# Fitting a helical minibinder to a carrier domain

The site on this actinomycete carrier domain-containing protein posed a mixed chemical problem. Nonpolar side chains lay among charged residues and exposed backbone groups, so a binder had to cover greasy surface without stranding polar atoms away from water.

Target sequence: MNTVEELCTLISSKITWGRGEEPQQLSPDTPLLEQGLLDSLSIMQIVAALDAQAGIVLPDTEIVAANFRSPQALWGVVENIRAGAAL

Starting minibinder, 90 residues: SIPARRAEGAKVLAEFNKKKEALLAKVRKLSAGEKRANREELLAEFDKVADFLKNFFQKVAASPEKDPELENIIFYALLLFMKEFLEAMQ

A model of the two together, with the target as the first chain:
């Protein structure tokens, strides 16, 4: 995973969209919590998908509301983990 | 205000906990066969209880006056409920 746009796609894939609705196009600044887009299942699935699909293991300390407010907020955590792994 | 919202949060969390414990007690008494036979109904009951707290969570998250401590309390209460429900449904 190399871009915040890829993260937006991953997050969108774990949201339960309404019956007959197309998945919403997310932007890095989409206010995920304020718009009620994430539930507990979605959050757990995003965490699991980051590990399984991108090799990004979020520490428990990073699984907090602030890091799920928007794709950009979660991307900051992903970037920090990737930077640490690249060293 | 933050004190008023935290007082409201205490009431909402108390009501959520009553709903949660009632559902978990119900599920824990069921046999494996009964859980399978009533799975869709039990999932709908879980969703209804979770939505009660999630609606308040949205209100807190949307506030211009941010309260990260209250947000995390609600965030973890929802995650814990999911874990407890899934364990009870095994």
């Amino acid at each position: 995973m190399n871009t915040v746009e890829e993260l937006c796609t991953l997050i969108s894939s774990k949201i339960t969209w309404g019956r007959g609705e197309e998945p919403q196009q997310l932007s890095p600044d989409t206010p995920l919590l304020e718009q009620g887009l994430l539930d507990s299942l979605s959050i757990m699935q995003i965490v699991a998908a980051l590990d399984a699909q991108a090799g990004i293991v979020l520490p428990d300390t990073e699984i907090v509301a602030a890091n799920f407010r928007s794709p950009q907020a979660l991307w900051g955590v992903v970037e920090n983990i990737r930077a640490g792994a690249a060293l | 205000s933050i004190p008023a919202r935290r007082a409201e949060g205490a009431k909402v969390l108390a009501e959520f906990n009553k709903k949660k414990e009632a559902l978990l007690a119900k599920v824990r008494k069921l046999s494996a066969g009964e859980k399978r036979a009533n799975r869709e109904e039990l999932l709908a009951e879980f969703d209804k209880v979770a939505d009660f707290l999630k609606n308040f969570f949205q209100k807190v998250a949307a506030s211009p006056e941010k309260d990260p401590e209250l947000e995390n309390i609600i965030f973890y209460a929802l995650l814990l409920f999911m874990k407890e429900f899934l364990e009870a449904m095994q």

The binder met the target through helices 2 and 3. All structures and binding outcomes here were computational predictions, and none was measured.

## Step 1: L79Y

L79Y was predicted to weaken binding relative to the start. On helix 3, leucine had rested against target S40. The tyrosine variant could not be placed reliably, leaving the cause unclear.

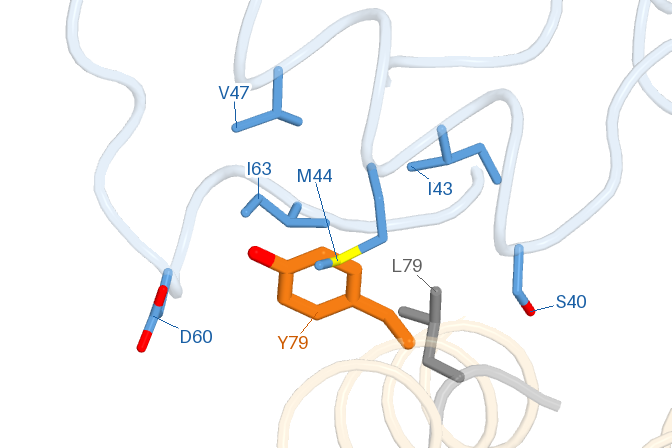
L79Y near target S40, I43, M44 and I63, with the old side chain gray, the new one orange and target residues blue. Only one of the repeated predictions is pictured each time, with dashes for its possible hydrogen bonds; a bond that most other predictions lack is treated as absent in the text.

## Step 2: F81A

F81A ranked worse than the start. This helix 3 phenylalanine had no persistent target contact, yet without it the binding geometry was uncertain. The ring may have supported the binder's own fold.

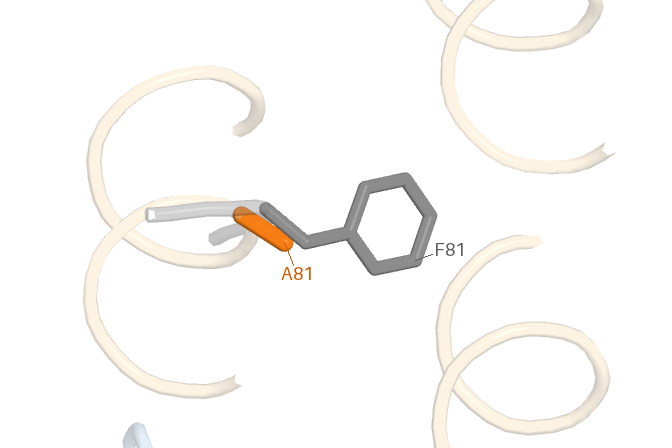
F81A, with no target residue close enough to draw.

## Step 3: L86S

Predicted binding was weaker with L86S. The leucine, late in helix 3, had no regular target partner, and the variant gave no dependable complex, so contacts offered no explanation.

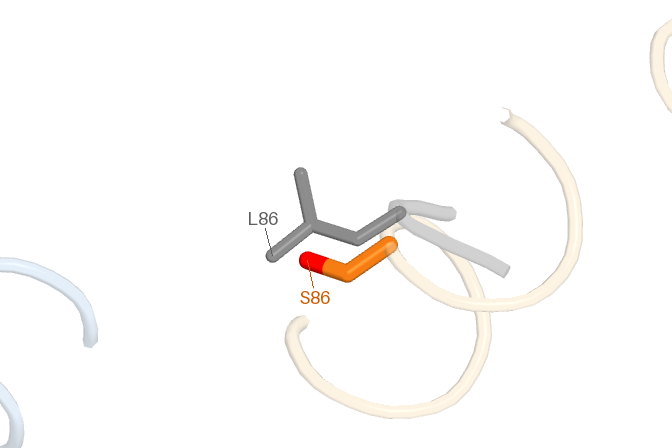
L86S, with no target residue within drawing range.

## Step 4: A61L

A61L was predicted to strengthen binding greatly. Both side chains reached from helix 2 to target L33 and E34, but the larger leucine probably buried more nonpolar surface. Binder L79 gained a backbone hydrogen bond to target S40, while binder K66 lost its salt bridge with target E34. This variant became the best design so far.

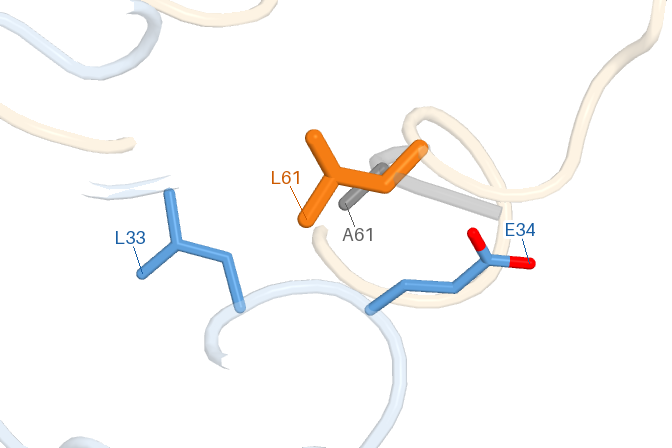
A61L beside target L33 and E34.

## Step 5: Y76M + K83Y

Y76M + K83Y was predicted to be tolerated, ranking about level with the A61L design. On helix 3, methionine gave up tyrosine's hydrogen bond to the target I63 backbone and only grazed that residue. Position 83 met target M44 as either lysine or tyrosine. Neither change was kept.

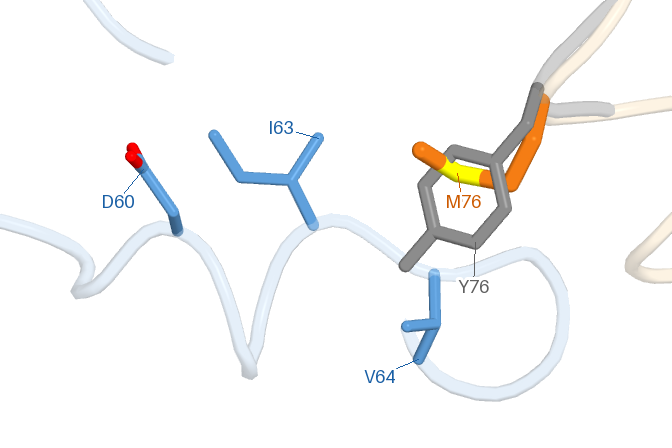
Y76M near target D60, I63 and V64.

## Step 6: N72D + L79Y

N72D + L79Y ranked far worse than the A61L design. Aspartate, on helix 3, preserved the hydrogen bond to the target A65 backbone. Tyrosine reached target I63 but left S40, and binder K54 lost its hold on target G36. This pair alone could not separate the two effects.

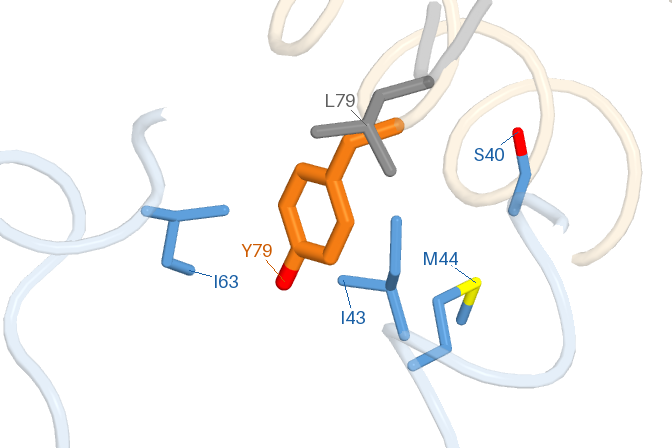
L79Y among target S40, I43, M44 and I63.

## Step 7: L79Y

Added alone to the A61L design, L79Y was predicted to be severely damaging. Tyrosine again lay against target I43, M44 and I63 at the expense of S40. Binder K54 and F57 lost target G36 and L33, respectively, suggesting that accommodating the ring disturbed helix 2.

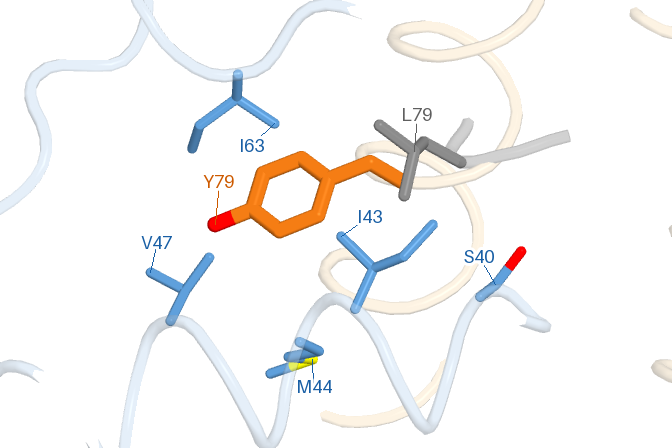
L79Y with target S40, I43, M44, V47 and I63.

## Step 8: N72D + L86A

N72D + L86A gave weaker predicted binding than the A61L design. Position 72 still bonded to the target A65 backbone, and position 86 still lacked a steady partner. These contacts did not account for the decline.

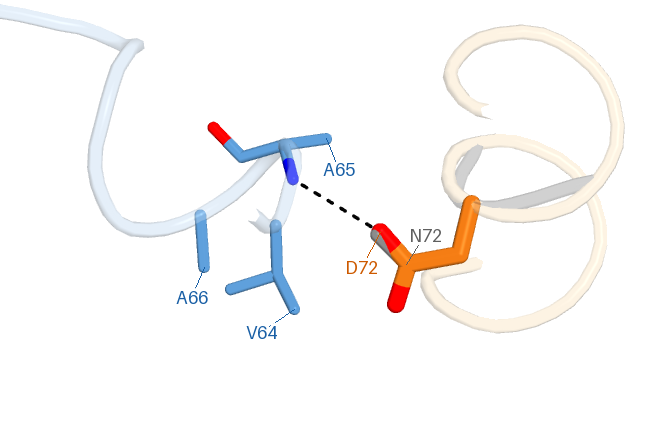
N72D beside target V64, A65 and A66.

## Step 9: D47K + L79Y

D47K + L79Y was predicted to be advantageous, and both changes joined A61L in the best design so far. Tyrosine left target S40 but covered V47 and I63 as well as I43 and M44. Binder F46 now met target S40, and binder K54 added contacts with target D39 and the L38 backbone.

Comparison with step 7 showed that D47K made the difference when tyrosine was present, although position 47, on helix 2, had no lasting target contact in either form. Reversing its charge may have suited the acidic target or adjusted how the helices sat.

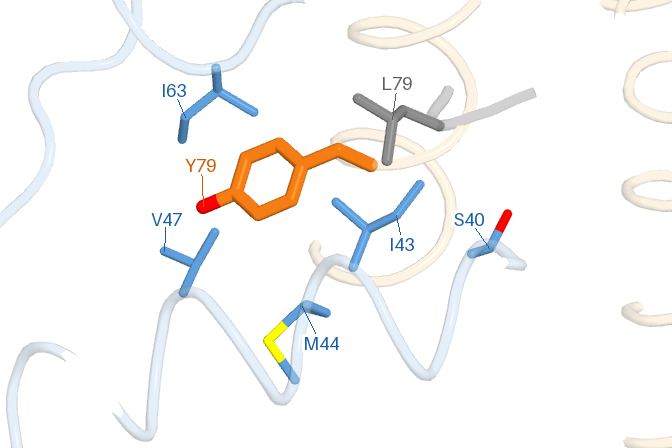
L79Y facing target S40, I43, M44, V47 and I63.

## Step 10: Y79K

Y79K ranked far below the step 9 design. Lysine formed a salt bridge with target D60 and hydrogen bonds to the D60 and I63 backbones, but abandoned I43, M44 and V47. The new polar contacts apparently could not repay the lost hydrophobic burial.

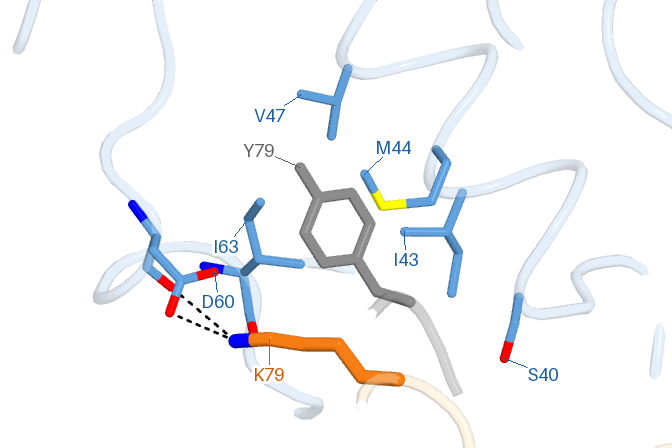
Y79K near target I43, M44, V47, D60 and I63.

## Step 11: N72F

N72F was predicted to weaken binding sharply. Asparagine had hydrogen-bonded to the backbone of target A65 and A66, which a phenyl ring cannot do. That loss, or the extra bulk, may explain why no reliable complex emerged.

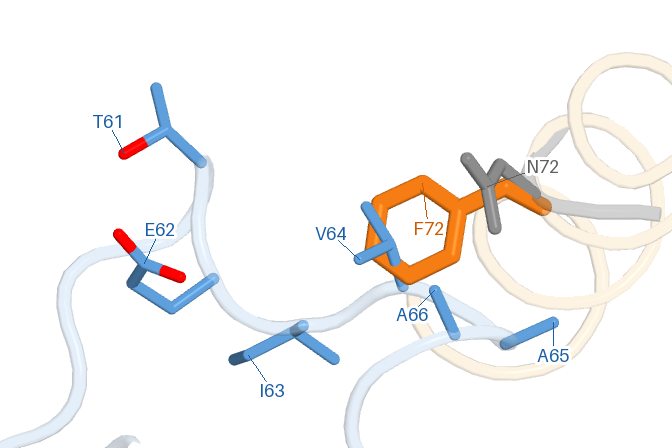
N72F overlaid on the earlier design's pose, near target V64, A65 and A66.

## Step 12: K83E

Predicted binding was much weaker with K83E. Glutamate leaned on target M44, which lysine had only brushed, but binder N72 and Y76 lost hydrogen bonds to target A66 and D60, respectively. Repulsion from the acidic target was a plausible cause.

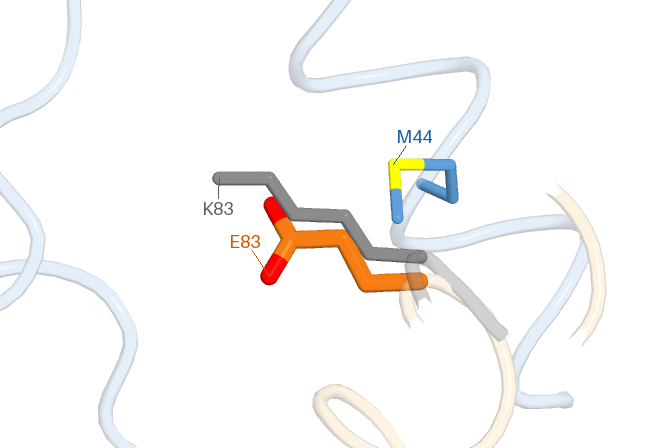
K83E beside target M44.

## Step 13: L78A

L78A was predicted to be highly damaging. The leucine's backbone, in helix 3, had hydrogen-bonded to target S40, whereas alanine hardly reached it. Binder F46 and Y79 also lost target S40 and V47, respectively. Since alanine has the same backbone atoms, leucine's bulk probably held this region in position.

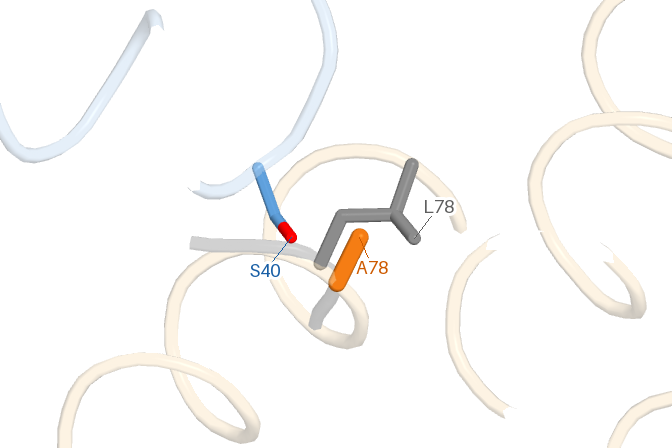
L78A beside target S40.

## Step 14: M82T

M82T ranked worse than the best design so far. This helix 3 position still touched target S40, L41 and M44, and threonine added a hydrogen bond to S40. However, binder F46, N72 and Y76 each lost a contact, so the short, branched side chain may have altered the fit.

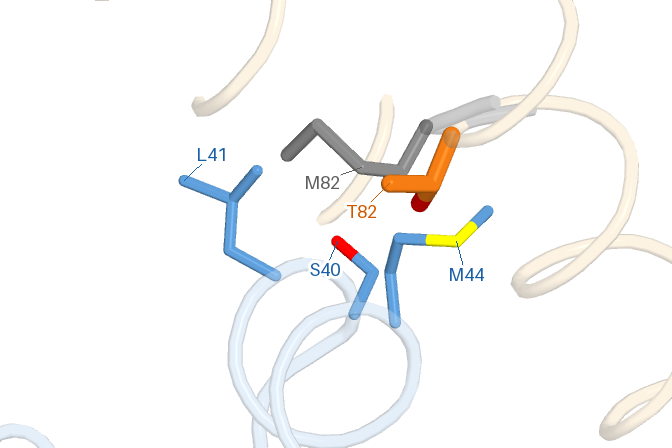
M82T against target S40, L41 and M44.

## Step 15: E71D + M82L

E71D + M82L was predicted to weaken binding greatly. The shorter acid on helix 3 retained the salt bridge to target R69, and leucine retained methionine's partners. Binder K54 lost its hydrogen bonds to target G36 and L38, a loss attributable only to the pair.

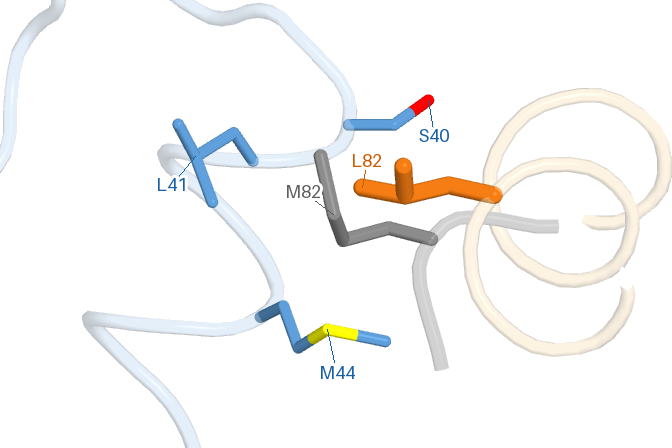
M82L near target S40, L41 and M44.

## Step 16: E71L + F75W

E71L + F75W ranked far worse, and its placement was uncertain. Leucine removed the charge that had paired with target R69. Tryptophan enlarged a helix 3 ring already surrounded by target L33, I43, I63, V64, A65 and F68. Either change could have been responsible.

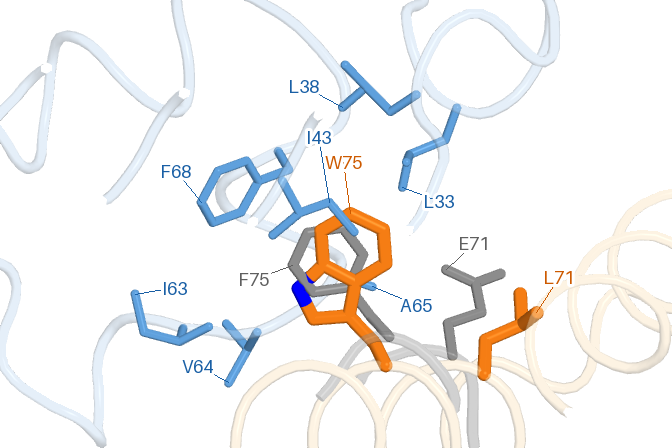
E71L + F75W with target L33, I43, I63, V64, A65 and F68.

## Step 17: M82L

M82L alone made predicted binding much weaker. Leucine still touched target S40, L41 and M44, but binder F46 lost target S40 and binder Y76 lost target D60. Together with M82T, this suggested that flexible, unbranched methionine fitted where branched residues did not.

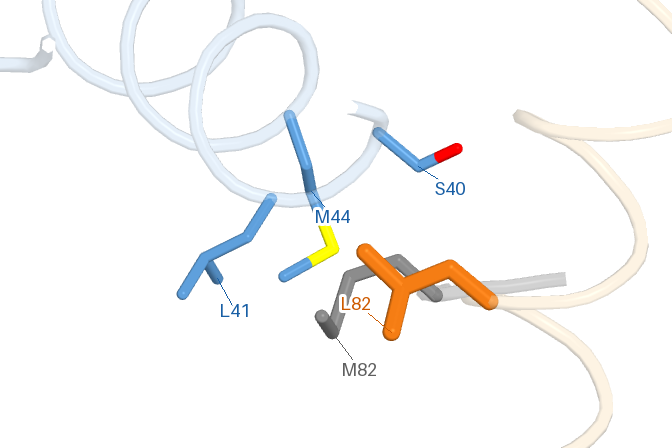
M82L beside target S40, L41 and M44.

## Step 18: L86S

L86S was predicted to strengthen binding over the step 9 design and was carried forward. Both residues only skimmed target M44, so contacts left the gain unexplained. The same change had ranked worse in step 3, showing that its effect depended on the rest of the sequence.

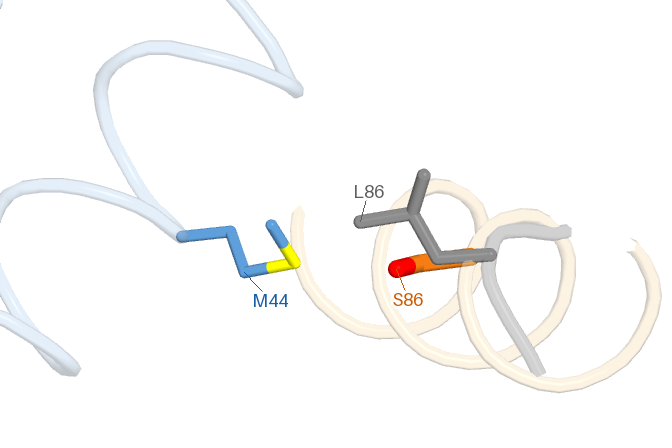
L86S near target M44.

## Step 19: L61K

L61K ranked far worse than the step 18 design. Leucine had covered target L33, and the lysine variant found no convincing bound arrangement. Despite the nearby target E34, this position appeared to favor nonpolar bulk over positive charge.

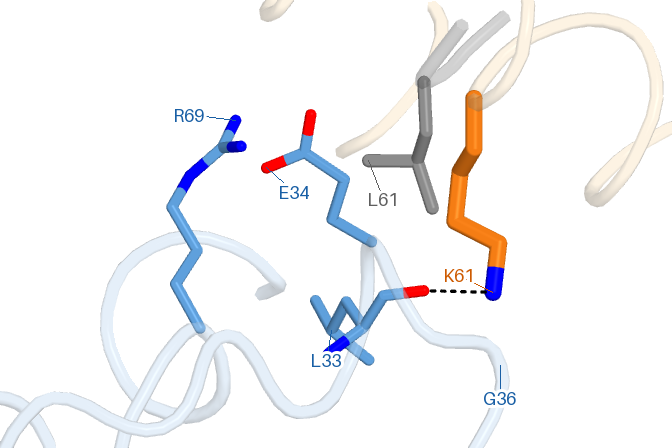
L61K near target L33, E34, G36 and R69.

## The resulting design

The best design overall was D47K + A61L + L79Y + L86S, which ranked far better than the start and had a confidently predicted interface.

Final sequence: SIPARRAEGAKVLAEFNKKKEALLAKVRKLSAGEKRANREELLAEFKKVADFLKNFFQKVLASPEKDPELENIIFYALYLFMKEFSEAMQ

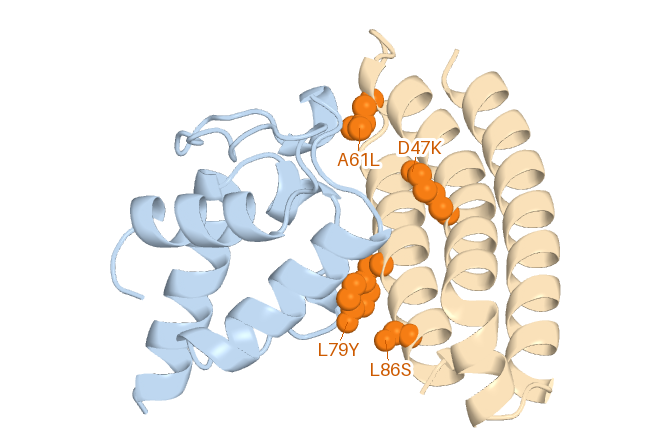
The final complex, with the target pale blue, the binder pale orange and side chains differing from the start as orange spheres.

## What the predictions favored

The predictions favored a hydrophobic center of closely fitted shapes. Binder F57 and L61 covered target L33, binder F75 sat amid a nonpolar cluster, and unbranched M82 lay against target S40, L41 and M44. Binder L78 was preferred to alanine. Binder Y79 spanned target I43, M44, V47 and I63, but was favored only alongside K47.

Around that center, the preferred design used polar side chains. Binder K54, Q58 and N72 bonded to the target backbone, Y76 bonded to target D60, and E71 paired with target R69.

The predictions argued against lysine at binder positions 61 and 79, phenylalanine at 72, leucine or threonine at 82, and glutamate at 83. Binder positions 47, 81 and 86 mattered despite little or no target contact, so changes there needed judging in the sequence that would carry them.